A lysine projecting from one of the target's helices marked the binding site, beside a hydrophobic patch ringed by polar and charged side chains. The target was a DUF4844 domain-containing protein from Pseudoalteromonas, and the binder was a 120-residue nanobody.

Target sequence: MYDPLEDIIDQKLDVSDETVRSLISLSKGDLFSDLPGEIPGEKEMLIEHFQTVIDAIIQGIVANPSKLWVFTIIQTALIEIDGEDTETKEHFGDHIEMIMDVLSIESSDGLLGHYL

Starting nanobody: QVQLQESGGGLVQAGGSLRLSCAASGSISNFSFWDWDRQAPGKQRELVATIIKNGNAVYADSVKGRFTISRDNAKNTVYLQMNSLKPEDTAVYYCNAYKRPPGGTNKDYWGQGTQVTVSS

All structures and binding changes described here were computed by a model, not measured. Numbering is sequential along each chain and follows no antibody scheme. The lysine was target K28, and the patch included target V20, I24, I58 and V62. Each round made one substitution in the current lead, initially the starting nanobody.

Round 1 tried R100T in CDR3, where the arginine hydrogen-bonded to target S27, lay against Q51 and formed a salt bridge with D55. Modeling suggested that the binder retained its affinity, and the lead was unchanged. Threonine kept only the Q51 contact, but new backbone hydrogen bonds, from binder S32 to target Q59 and binder L47 to target R21, may have offset the losses.

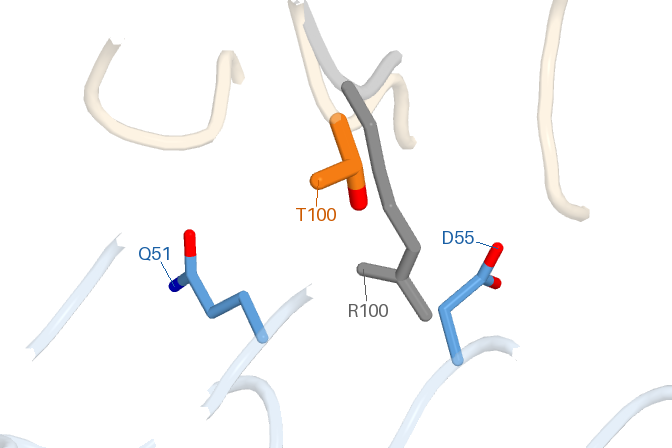
R100T near target Q51 and D55, with the old side chain in gray, the new one in orange and target residues in blue. Each close-up shows one of several predicted models, with close polar atoms joined by dashes; some don't hold up in repeat predictions, and the text doesn't count them.

Round 2 tested D35Y in CDR1, replacing the aspartate that formed a salt bridge with target K28. Predicted binding strength seemed far lower than for the current lead. The variant could not be placed reliably on the target, so its contacts were unknown. Exchanging a compact counter-charge for a bulky neutral ring was the likely problem.

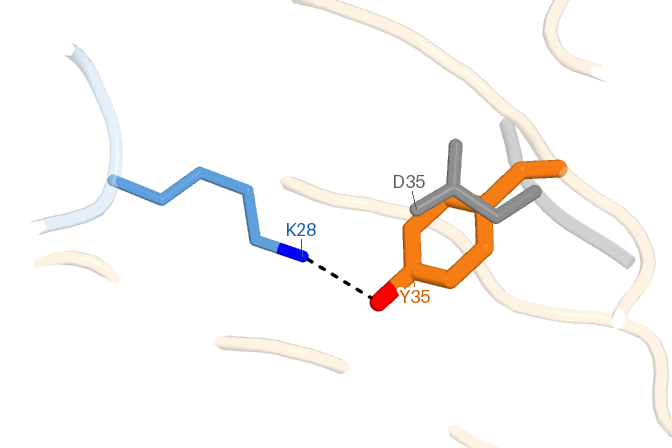
D35Y beside target K28.

Round 3 made N54M in CDR2, where the asparagine hydrogen-bonded to the backbone of target Q59. The modeled interface was plausibly less stable. Methionine only grazed Q59, and binder F33 and I52 lost contact with target I58 and I24, respectively. The position appeared to suit a polar side chain better.

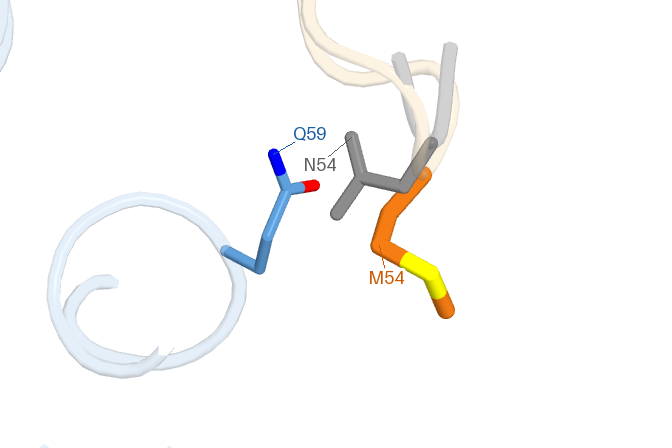
N54M beside target Q59.

Round 4 introduced N56L at a CDR2 asparagine that only brushed target Q59. The substitution was predicted to enhance affinity, and the variant became the current lead. Leucine rested against target V62, probably extending the hydrophobic interface where the polar amide had contributed little.

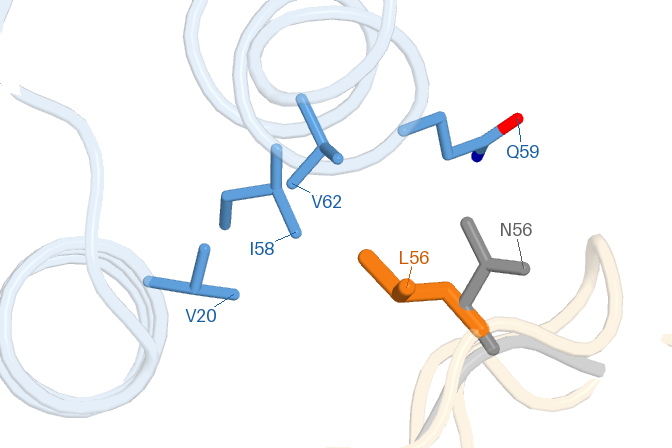
N56L with target V20, I58, Q59 and V62.

Round 5 tried N54E, at the asparagine that now both touched target Q59 and bonded to its backbone. Modeling suggested that affinity was retained, and the substitution was not kept. Glutamate stayed against Q59 without the hydrogen bond, while binder F33 lost contact with target I58. Taken with N54M, this suggested that close contact from a polar residue mattered more than that particular bond.

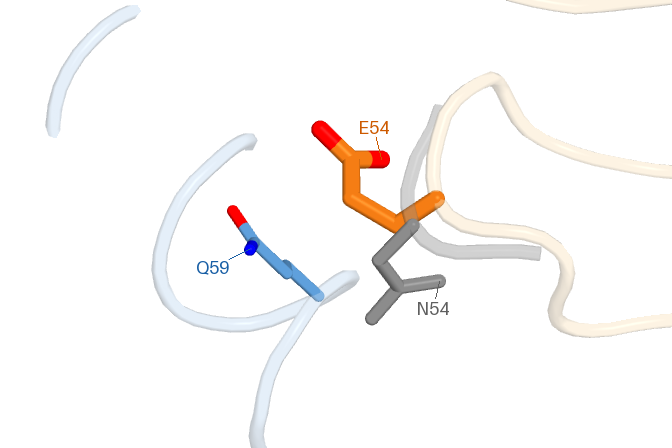
N54E beside target Q59.

Round 6 tested V58W in CDR2, where valine nestled among target D17, V20 and R21. Computed binding strength seemed far lower than for the current lead. No dependable bound arrangement emerged. Tryptophan was presumably too large for a spot so close to the target helix.

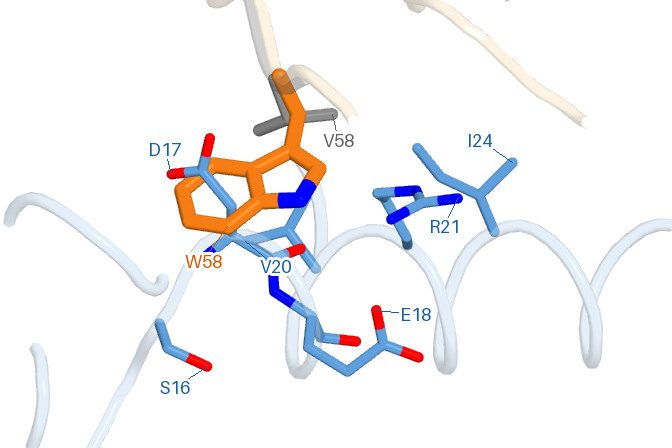
V58W overlaid on the earlier design's pose, near target D17, V20, R21 and I24.

Round 7 made Y98W in CDR3, where tyrosine lay against target K28. The predicted interface was plausibly more stable, making N56L+Y98W the current lead. Tryptophan kept that contact, and hydrogen bonds appeared from the binder's G103 backbone to target Q51 and from binder N106 to the target's S27 backbone. The broader ring may have covered the lysine's hydrocarbon stem better and helped seat the loop.

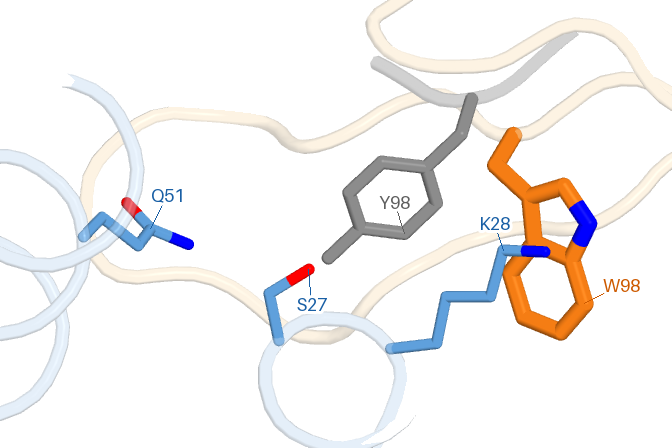
Y98W with target S27, K28 and Q51.

Round 8 introduced S32K at a CDR1 serine with no lasting target contact. The change was predicted to enhance affinity, and S32K+N56L+Y98W became the current lead. Lysine hydrogen-bonded to target Q51 and formed a salt bridge with D55. Binder R100 gave up its own bridge to D55 and bonded to the backbone of target G29, while binder F33 reached target S27. A long, positive side chain likely spanned a gap that serine could not.

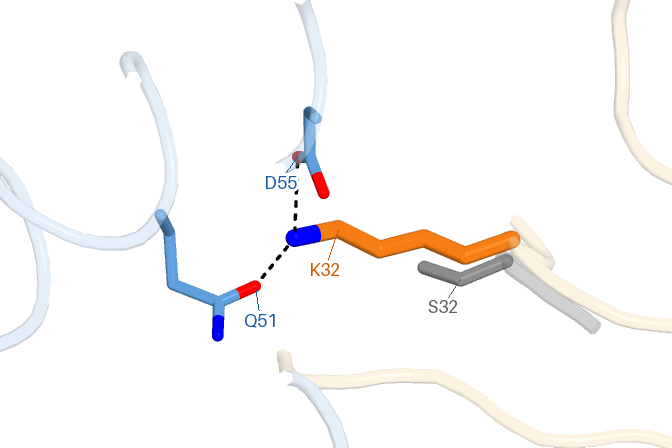
S32K with target Q51 and D55.

Round 9 tried L56M at the leucine resting on target V62. Modeling suggested that the binder lost affinity, so leucine stayed. Methionine still met V62, although binder T50 lost contact with target I24. The branched, less flexible leucine perhaps fitted this surface better.

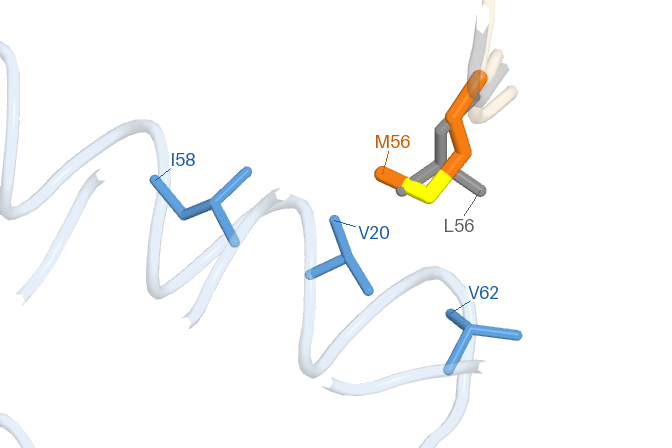
L56M with target V20, I58 and V62.

Round 10 tested I52L in CDR2, where isoleucine pressed against target I58 and Q59. Predicted binding strength seemed far lower than for the current lead. Leucine kept only the I58 contact, and binder R100 lost its bonds to the backbone of target S27 and G29, although other hydrogen bonds formed. Moving the side chain's branch point may have shifted the whole fit, but the contacts did not fully explain so large a drop.

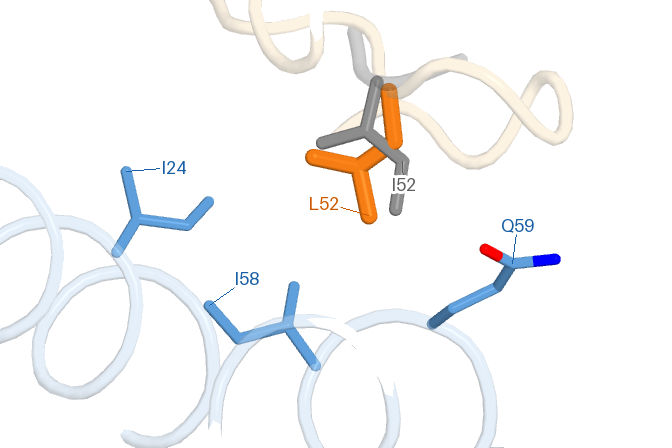
I52L with target I24, I58 and Q59.

Round 11 made Y59E in CDR2, at a residue whose backbone hydrogen-bonded to target D17 and R21. The computed interface was plausibly less stable. Only the bond to R21 survived, and the new carboxylate sat close to that of D17, suggesting charge repulsion.

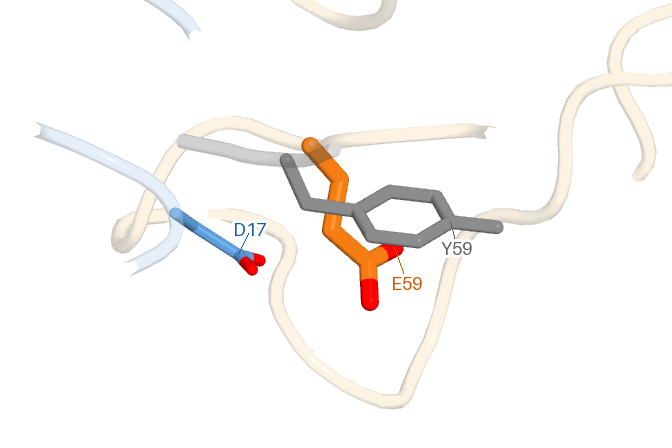
Y59E beside target D17.

Round 12 introduced T105E at a CDR3 position that made no consistent contact with the target. The change was predicted to be affinity-neutral and was not carried forward. Glutamate found no partner either, which probably explained why the added charge mattered little.

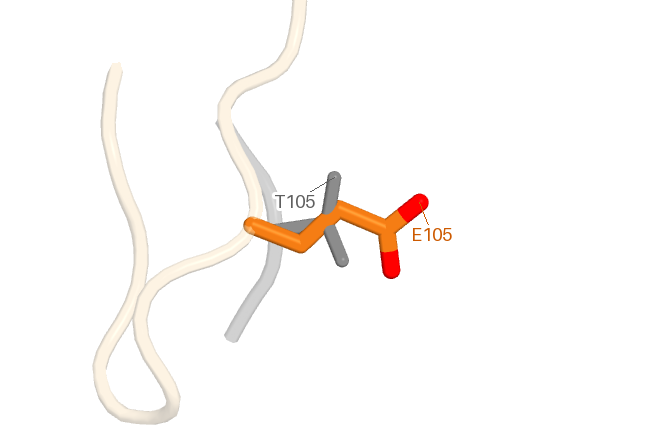
T105E, with no target residue near enough to be drawn.

Round 13 tried T50I in CDR2, where threonine touched target I24. Modeling suggested that the binder retained its affinity, and the current lead kept threonine. Isoleucine made the same contact, so either beta-branched side chain seemed adequate, with no evident reward for extra hydrophobicity.

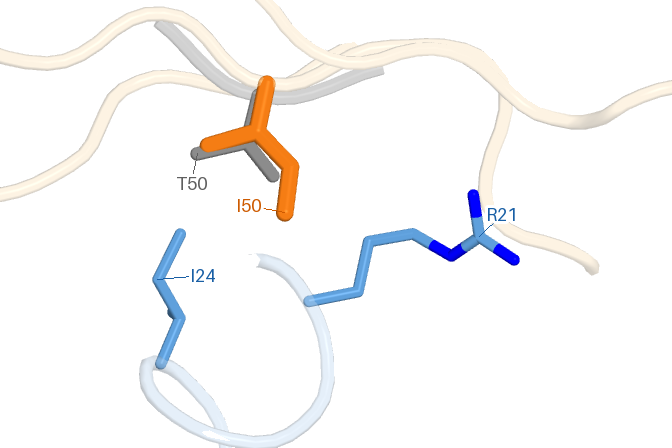
T50I with target R21 and I24.

Round 14 tested V58Q at the valine seated among target D17, V20 and R21. Modeled binding strength seemed far lower than for the current lead. Glutamine touched the same residues, but binder L47 and T50 lost contact with target R21 and I24, respectively, and hydrogen bonds in CDR1 and CDR3 rearranged. Together with V58W, this pointed to a need for a small nonpolar side chain that lets its neighbors approach.

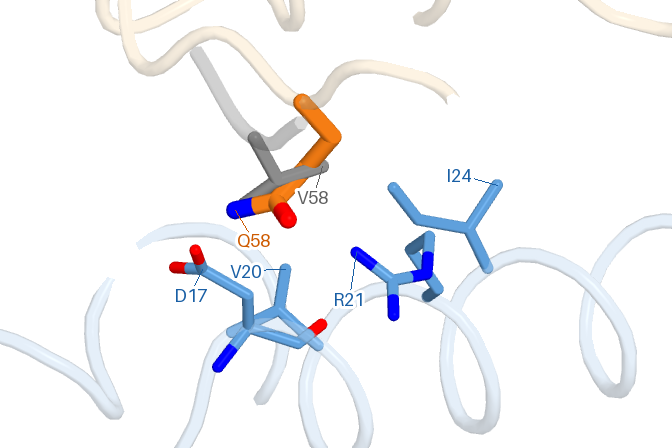
V58Q with target D17, V20, R21 and I24.

Round 15 made K32N, replacing the lysine that engaged target Q51 and D55. The predicted interface was plausibly less stable. Asparagine scarcely reached D55, and binder F33 lost contact with target S27 and I58. Binder R100 resumed its salt bridge with D55, apparently without making up the difference. Like serine, asparagine probably lacked the necessary length and charge.

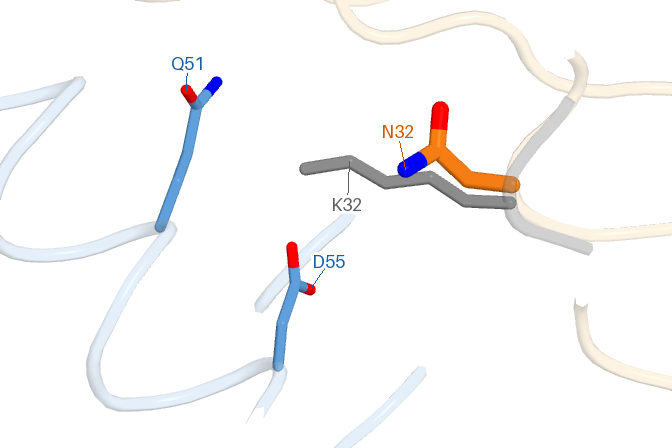
K32N with target Q51 and D55.

Round 16 introduced K107L at a CDR3 lysine with no stable partner on the target. The change was computed to be affinity-neutral and was not adopted. Leucine did not engage the target either, suggesting that this side chain contributed little to the interface.

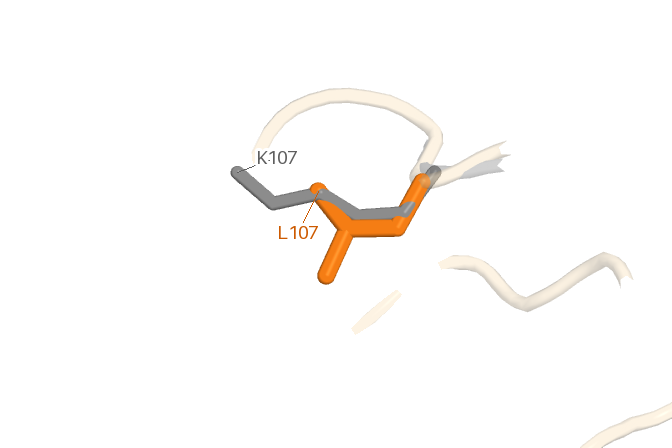
K107L, with no target residue within drawing range.

Round 17 applied D35Y to the current lead, in which the aspartate still paired with target K28. Modeling suggested that the binder lost affinity, though less severely than in round 2. Tyrosine hydrogen-bonded to K28 and binder D108 supplied a salt bridge to it, while binder K32 lost its bond to target Q51. This partial replacement may have softened the loss, but aspartate was favored in both backgrounds.

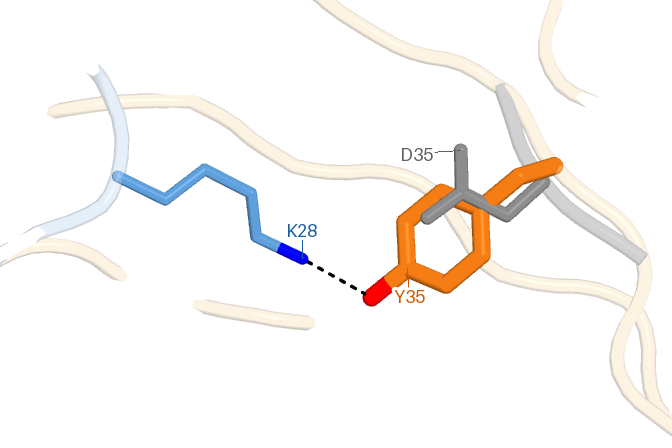
D35Y next to target K28.

Round 18 tried F33I in CDR1, where the ring spanned target I24, S27, K28 and I58. Predicted binding strength seemed lower than for the current lead. Isoleucine reached only I24 and K28. Binder I52 also lost contact with target I58, and binder K32 lost its bond to target Q51. The aromatic ring likely both filled the center of the site and supported its neighbors.

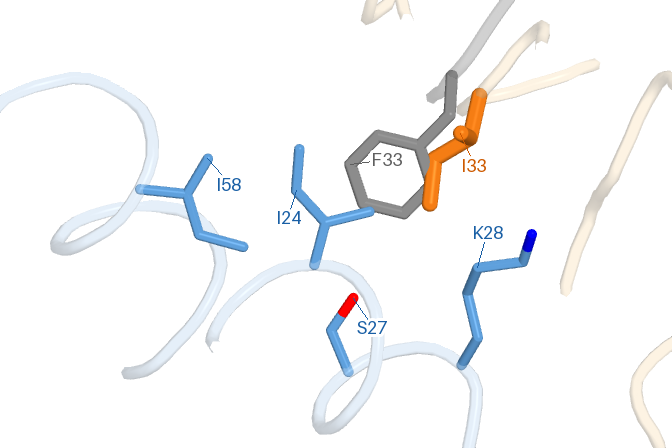
F33I with target I24, S27, K28 and I58.

Round 19 tested R100D, at the arginine that now bonded to the backbone of target S27 and G29 and lay against L31 and Q51. The change was predicted to reduce affinity. Aspartate lost those contacts and sat near the negative charge of target D55. Since neutral threonine had been tolerated, albeit in the starting design, repulsion was a likelier cause than the loss of arginine alone.

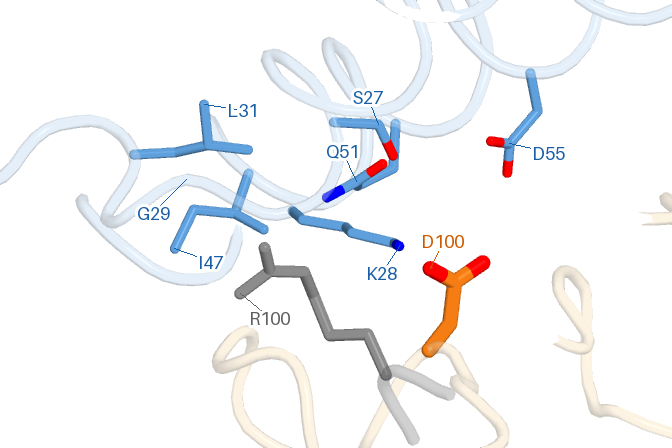
R100D with target S27, G29, L31, Q51 and D55.

The best design overall was S32K+N56L+Y98W, which had a confidently modeled interface and was predicted to bind far better than the starting nanobody.

Final sequence: QVQLQESGGGLVQAGGSLRLSCAASGSISNFKFWDWDRQAPGKQRELVATIIKNGLAVYADSVKGRFTISRDNAKNTVYLQMNSLKPEDTAVYYCNAWKRPPGGTNKDYWGQGTQVTVSS

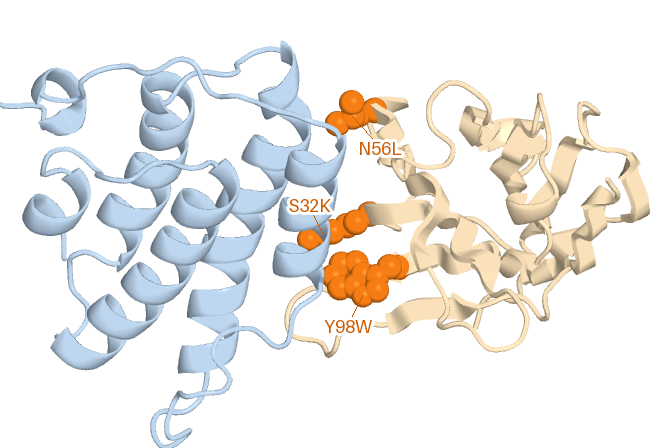
The final complex, with the target in pale blue, the binder in pale orange and the side chains of S32K+N56L+Y98W as orange spheres.

Against this target, the predictions favored surrounding K28 with an aspartate at binder position 35 and aromatic rings at 33 and 98, with tryptophan preferred over tyrosine at 98. On the hydrophobic patch they favored closely fitted aliphatic residues: isoleucine at binder 52 against target I58, leucine at 56 against target V62 and a small valine at 58 against target V20. At the polar rim they favored lysine at binder 32, reaching target Q51 and D55, and a polar residue at 54 beside target Q59. Binder positions 50, 105 and 107 tolerated the substitutions tried.

The predictions disfavored acidic side chains at binder 59 and 100, near target D17 and D55, as well as larger or polar residues at binder 58 and the loss of the charge at 35 or the ring at 33. Even conservative hydrophobic swaps at binder 52 and 56 were predicted to cost affinity, so shape appeared to matter as much as hydrophobicity.